The starting design is a 76-residue minibinder that rests its first and third helices against the target, an ArnR1-like winged helix-turn-helix domain-containing protein from Nitrososphaerota.

Target: MEKKVSVDIKEIDAVSWQVVERILLIFYEQGSLKKSQIAMKSGLKYTTCMRYLKWLNEKMDFIAFELSSDNRQIQSIQLTSQGISFCKNKIFEKYNVDVKKNNGQLFA

Starting design: LLRELQGYVPKLKGASKRELEAMKRMFERMLRAAEARARRYRREGGRARRRERYEEDIVRALRFLIKYAEFLISQQ

In silico complex, binder last:
């Protein structure tokens, strides 16, 4: 059963919407990642990254945490079906047009 | 204002299609206003650049909320 992991981290006060989109696109491109990997790839401090992930999980349901077998640790993190659909239909669609218009060579 | 915009995320998630369309129209009006303010500050230059950056943050937030509202509408 998928669950809301109650991450014991202070709720984020205000998000940077650029960071929200960047995190979503990283997961969209990479799939499932560990906590350290997403923090490293996003360029955020570890604790700041975890606050964003908690926000995305609790408020938008775009991120899901897969727990270890003992339910004590986050084993991996990935987009939910809603997160994938949002990225595909609202982020990629518009960015594909902008990328093709501006560059034409960055297709990833 | 940025915190207030962030607070719309749960409101959008729970909203009817009619409510989503109304909020989207409101965000679009606010977006046009924020874009106009950003353009004015950019023309002023110099010390107005902090105000311009603030409006650009508002513009980014509103564009995201419009995308999210559109997404939620499409799910209904």
């Amino acid at each position: 059963m998928e669950k809301k992991v109650s991450v014991d981290i202070k709720e984020i006060d205000a998000v940077s919407w650029q960071v929200v989109e960047r995190i979503l696109l990283i997961f969209y491109e990479q799939g499932s990642l560990k906590k350290s990997q997403i923090a490293m790839k996003s360029g955020l401090k570890y604790t700041t990254c975890m606050r964003y992930l908690k926000w995305l999980n609790e408020k938008m349901d775009f991120i899901a945490f897969e727990l270890s077998s003992d339910n004590r640790q986050i084993q991996s993190i990935q987009l939910t079906s809603q997160g994938i659909s949002f990225c595909k239909n609202k982020i990629f669609e518009k960015y594909n047009v902008d990328v093709k218009k501006n560059n034409g060579q960055l297709f990833a | 204002l940025l915190r207030e915009l962030q607070g719309y995320v749960p409101k959008l998630k729970g909203a009817s299609k009619r409510e989503l369309e109304a909020m989207k129209r409101m965000f679009e009006r606010m977006l046009r206003a924020a874009e106009a303010r950003a353009r004015r500050y950019r023309r002023e230059g110099g010390r107005a650049r902090r105000r311009e950056r603030y409006e650009e943050d508002i513009v980014r937030a509103l564009r995201f909320l419009i995308k999210y509202a559109e997404f939620l509408i499409s799910q209904q």

On binder helix 1, Gln6 and Val9 lie against the target's Trp17 and Trp55. On helix 3, Phe64, Tyr68 and Phe71 cover a largely hydrophobic patch that includes target Met60, Phe62 and Phe86. All structures and binding changes here are computed, not measured. Each round mutates the reference, the best binder so far.

## Round 1: R3G and R60H

Arg3 forms a salt bridge with target Asp13, and Arg60 lies against target Gln18. Replacing both is predicted to be neutral, so the reference stays. His60 keeps its contact while Gly3 only grazes the target, suggesting that the salt bridge is dispensable here.

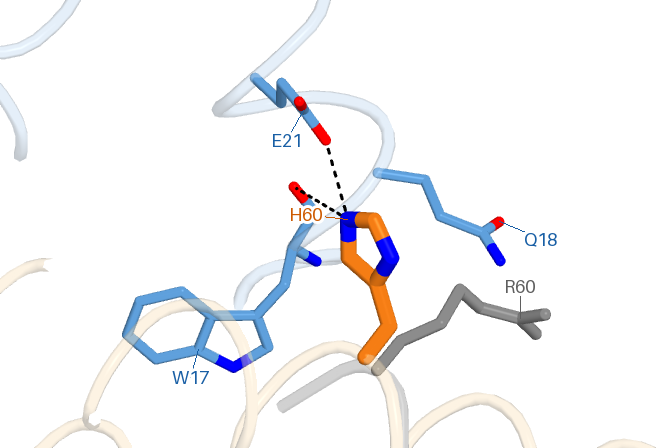
R60H near target Trp17, Gln18 and Glu21, with the old side chain gray, the new one orange and the target blue. In every panel, a dashed line is a polar contact in that particular model; the description keeps to bonds found in a majority of the models.

## Round 2: R60S and F64Y

Arg60 touches target Gln18, while Phe64 sits among target Trp17, Val20, Glu21, Met60 and Phe86. The calculation strongly disfavors the pair and finds no reliable binding mode. Burying a tyrosine hydroxyl could be costly, though Ser60 may contribute.

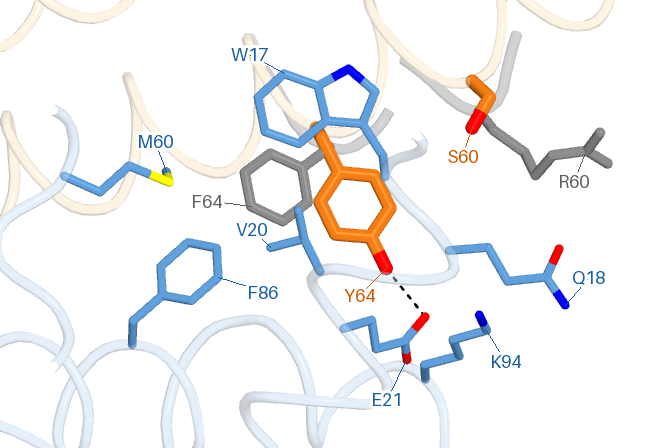
F64Y and R60S with target Trp17, Gln18, Met60 and Phe86.

## Round 3: F64M and F71Y

This changes Phe64 along with Phe71, which contacts target Phe62, Gln82, Ser85, Phe86 and Lys90. Predicted binding is greatly reduced, and the binder's placement becomes uncertain. Losing a flat ring or adding a hydroxyl could each disturb the packing.

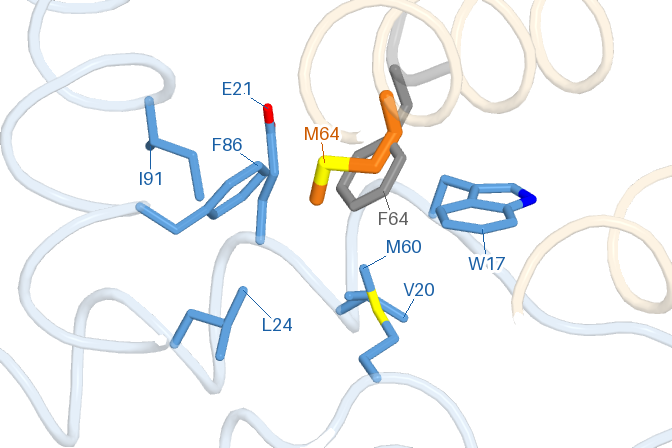
F64M among target Trp17, Val20, Met60 and Phe86.

## Round 4: F64W and E70F

Phe64, in its hydrophobic pocket, is enlarged, and Glu70 gives up a salt bridge with target Lys90. The pair is expected to hurt badly. No dependable structure emerges; tryptophan may be too large, but the lost charge is also a candidate.

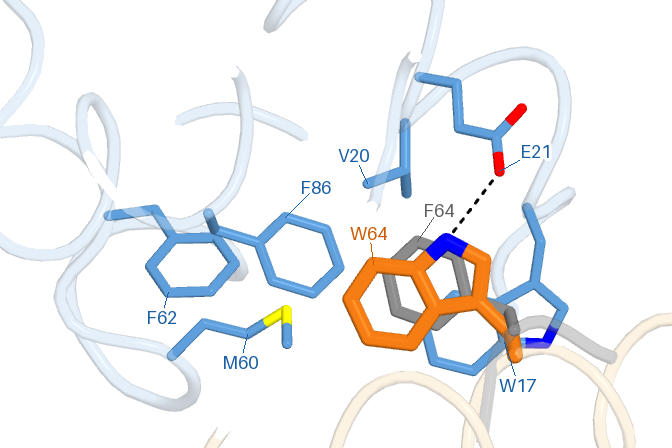
F64W beside target Trp17, Met60, Phe62 and Phe86.

## Round 5: Q6T and E21R

Gln6 touches target Ala14, Val15, Trp17 and Trp55 and hydrogen-bonds to the Val15 backbone. The binder's Glu21 has no stable contact. Predicted binding is improved, and this becomes the reference.

Thr6 keeps the hydrogen bond and trades target Trp17 for Asp13, so a compact polar residue may suit this loop. Binder Arg60 gains target Trp17, while Lys67 leaves target Glu21 and Phe86. Arg21 stays off the interface, but an indirect contribution is possible.

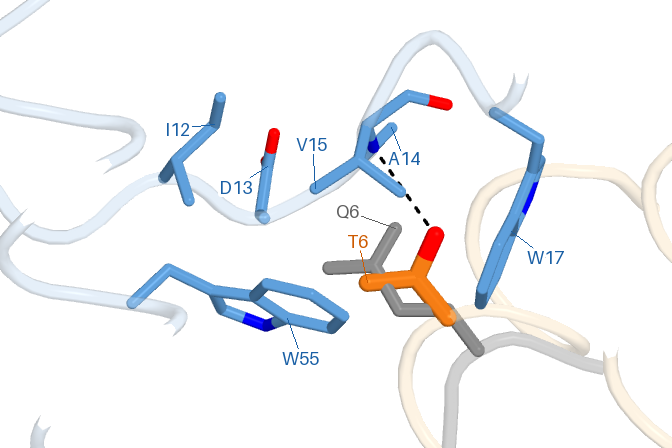
Q6T with target Asp13, Ala14, Val15, Trp17 and Trp55.

## Round 6: A61D and K67E

Ala61 rests on target Trp17, and Lys67 on target Lys90. Together the mutations are predicted to be strongly deleterious. Glu67 pairs with Lys90 but approaches the like charge of target Glu93, and binder Arg3 and Thr6 lose contacts. Asp61 presses a carboxylate against Trp17, probably a poor match for an aromatic ring.

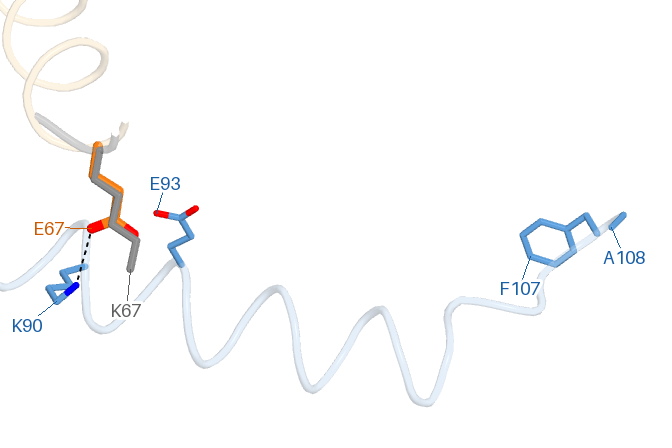
K67E near target Lys90 and Glu93.

## Round 7: L5Y and K13L

Leu5 only brushes target Trp17, and Lys13 is at the fringe of target Lys59, Met60 and Asp61. The calculation heavily disfavors this variant and cannot place it with confidence. Such light contacts do not explain the result.

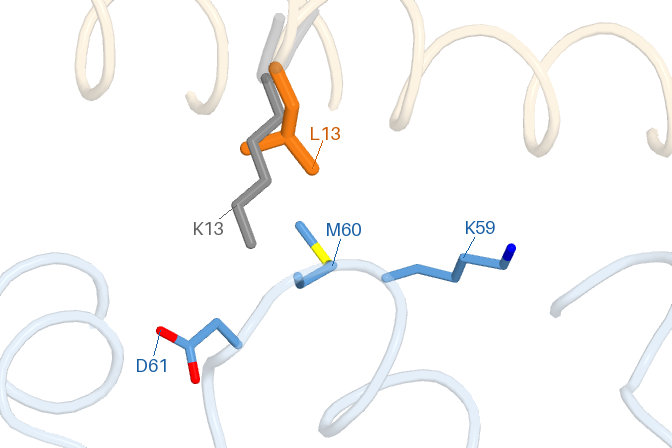
K13L near target Lys59, Met60 and Asp61.

## Round 8: T6F and V9D

Thr6 hydrogen-bonds to the target's Val15 backbone, and Val9 nestles against target Trp17, Trp55, Lys59 and Met60. Predicted binding is sharply reduced, with no trustworthy pose. A bulky ring at the loop and a charge in a greasy site are both plausible causes.

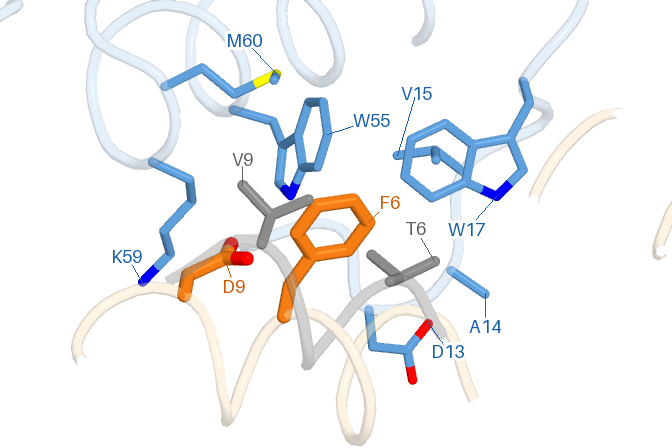
T6F and V9D overlaid on the earlier pose, with target Val15, Trp17, Trp55 and Met60.

## Round 9: M23F and A61G

Met23 makes no lasting target contact, and Ala61 touches target Trp17. The pair is predicted to be beneficial and is carried forward.

Gly61 hardly reaches Trp17, but binder Leu5 now packs on that ring and Asp57 hydrogen-bonds to its backbone, while Val9 and Arg60 lose touch with it. Removing the methyl may let the helices settle differently around Trp17. Phe23, away from the target, could also contribute.

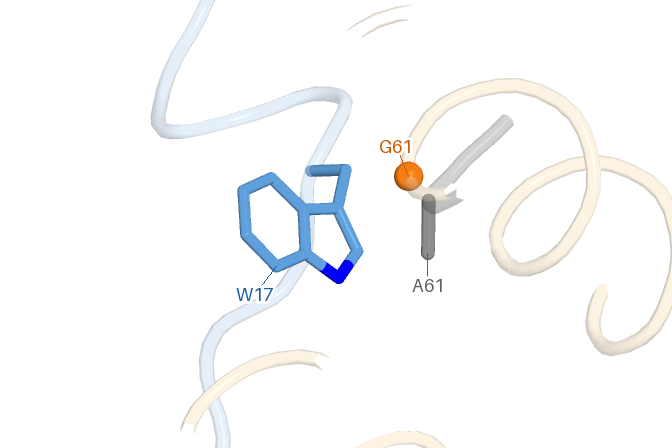
A61G beside target Trp17.

## Round 10: Y8A and K67D

Tyr8 has no regular target partner; Lys67 now touches target Phe86 and Lys90 and forms a salt bridge with Glu93. Predicted binding is essentially unchanged, and the reference stands. Asp67 keeps the Phe86 contact despite nearby Glu93, so this salt bridge also seems optional.

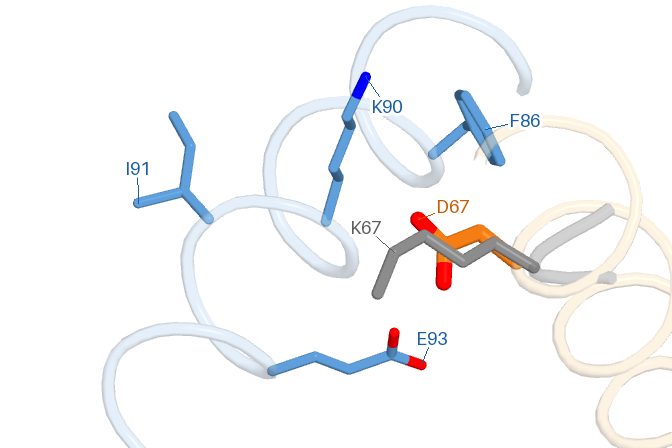
K67D with target Phe86, Lys90 and Glu93.

## Round 11: L62A and K67D

The same Lys67 mutation is combined with trimming Leu62, which has no steady contact with the target. The calculation disfavors the combination. Asp67 still touches target Phe86 and now pairs with Lys94. Since K67D was tolerated in round 10, L62A is the likelier cause, perhaps through looser packing within the binder.

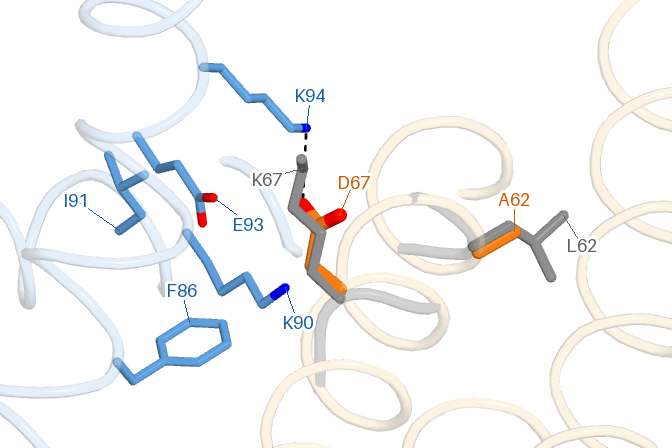
K67D and L62A with target Phe86, Lys90, Glu93 and Lys94.

## Round 12: D57Q and L65M

Asp57 hydrogen-bonds to target Ser16 and the backbone of Trp17 and Gln18, while Leu65 leans on Trp17. These mutations are expected to hurt. Met65 retains its contact, but Gln57 loses the hydrogen bonds. Aspartate probably caps the start of the target helix, a job poorly suited to longer, neutral glutamine.

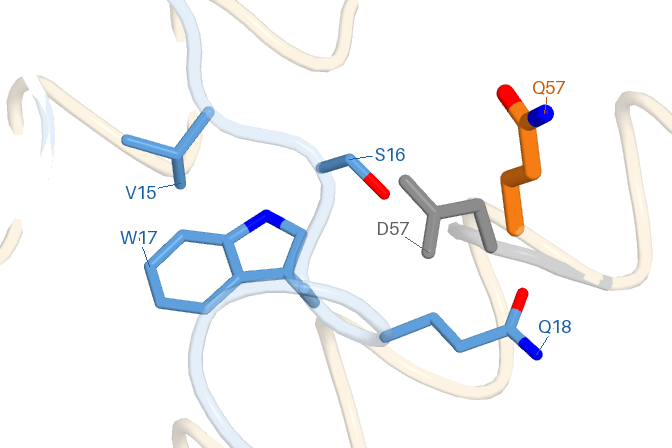
D57Q near target Ser16, Trp17 and Gln18.

## Round 13: Y8A and S74A

Neither Tyr8 nor Ser74 consistently touches the target. The change is predicted to be neutral and is not kept. Both alanines remain off the interface, and binder Glu70 regains its salt bridge with target Lys90 without evident benefit.

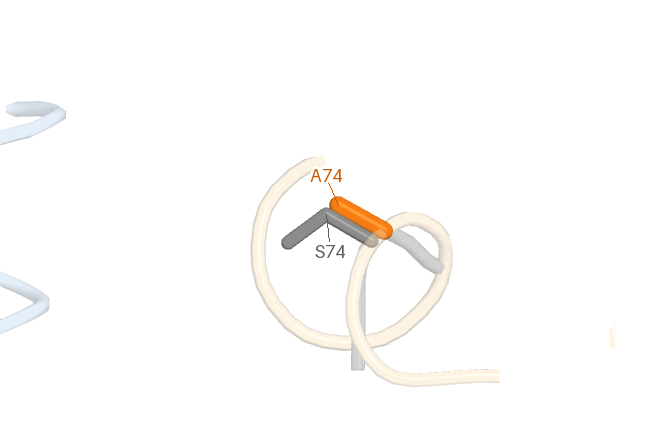
S74A, with no target residue close enough to draw.

## Round 14: T6Y and F71Q

Thr6 holds the target's Asp13–Val15 loop, and Phe71 lies against target Gln82, Ser85, Phe86 and Lys90. The variant is strongly disfavored by the calculation. Tyr6 hydrogen-bonds to target Trp55 but loses the Val15 backbone bond, while Gln71 hydrogen-bonds to target Gln82 and the Phe86 backbone. The new polar contacts apparently cannot replace the loop fit and aromatic packing.

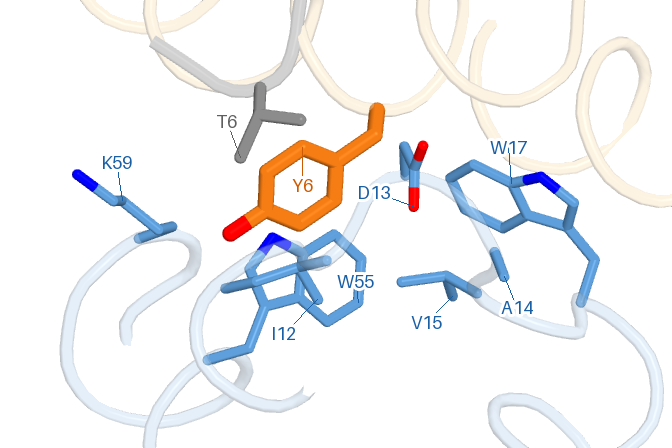
T6Y with target Asp13, Ala14, Val15 and Trp55.

## Round 15: L5Q and E70R

Leu5 packs against target Trp17, and Glu70 sits at the edge of target Lys90. Predicted binding is much reduced, and no convincing complex forms in the model. Gln5 may cover the ring poorly, and Arg70 could repel the lysine.

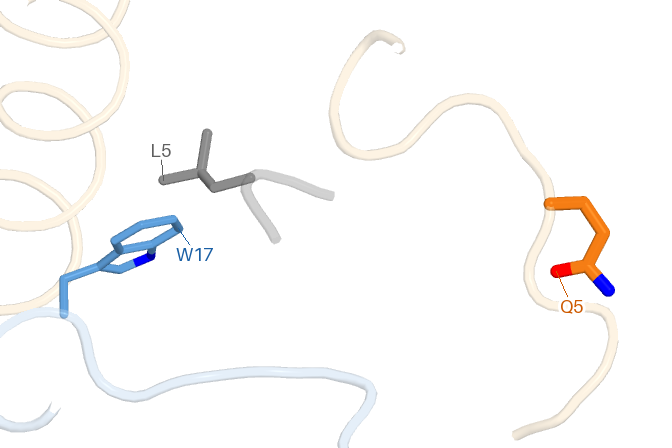
L5Q overlaid on the earlier pose beside target Trp17.

## Round 16: L12M and E52T

Leu12 and Glu52 both lack persistent target contacts. The calculation favors the pair, which becomes the reference. Met12 and Thr52 also stay off the interface, so contacts do not explain the gain.

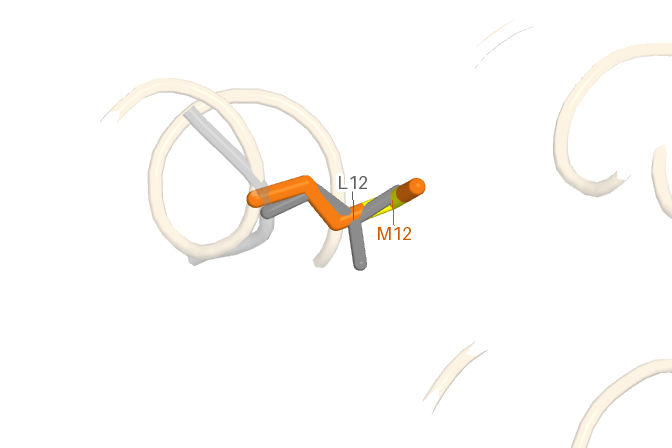
L12M, with no target residue within drawing range.

## Round 17: T6S and F64R

Thr6 sits on the target's Asp13–Val15 loop, and Phe64 fills its pocket, now also reaching target Leu24. This pair is predicted to be severely deleterious, leaving the pose unresolved. A charge in the hydrophobic pocket is the likelier problem, though Ser6 is not tested alone.

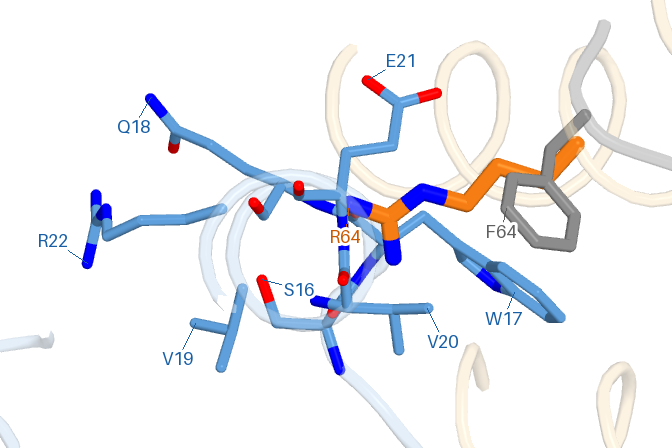
F64R overlaid on the earlier pose, with target Trp17, Val20 and Glu21.

## Round 18: T6Q and G61A

Thr6, on the target loop, and Gly61, just grazing target Trp17, revert to their starting residues. Predicted binding is greatly reduced. Gln6 and Ala61 both contact Trp17 again, while binder Leu5 loses it and Asp57 loses its hydrogen bond to target Ser16. This supports the value of smaller residues here, without separating the two positions.

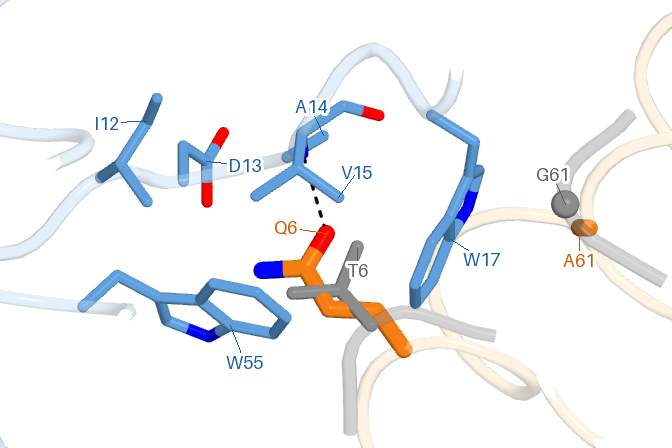
T6Q and G61A with target Ala14, Val15, Trp17 and Trp55.

## What the target wants

The best design comes from round 16 and carries Q6T, L12M, E21R, M23F, E52T and A61G. Its interface is confidently modelled, and predicted binding is much improved over the start.

Final design: LLRELTGYVPKMKGASKRELRAFKRMFERMLRAAEARARRYRREGGRARRRTRYEEDIVRGLRFLIKYAEFLISQQ

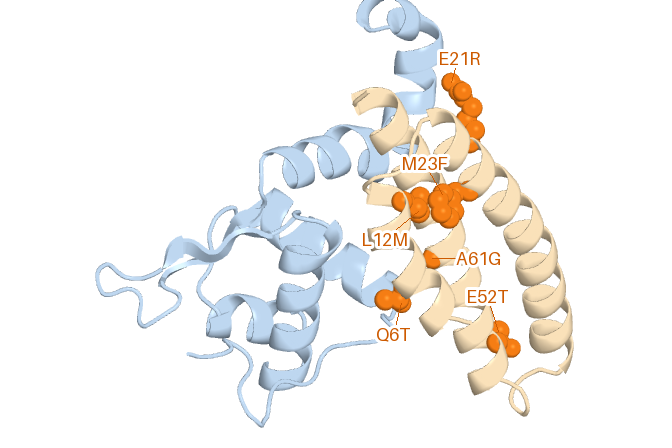
The final complex, with the target pale blue, the binder pale orange and mutated side chains as orange spheres.

The predictions favor an aromatic strip of binder Phe64, Tyr68 and Phe71 over target Met60, Phe62 and Phe86. Every variant replacing Phe64 or Phe71 fares far worse, though always with a second mutation, and Tyr68 is untested.

Around target Trp17, they favor hydrophobic Leu5 and Leu65, room at Gly61, and Asp57 to accept hydrogen bonds from the helix start. On helix 1, compact Thr6 suits the target's Val15 backbone, and nonpolar Val9 suits target Trp55 and Met60.

The salt bridges from binder Arg3 and Lys67 look negotiable. The changes to avoid, by these predictions, are bulk at binder position 6, charge at 9, 61 or 64, and trimming Leu62, even though it makes no steady target contact.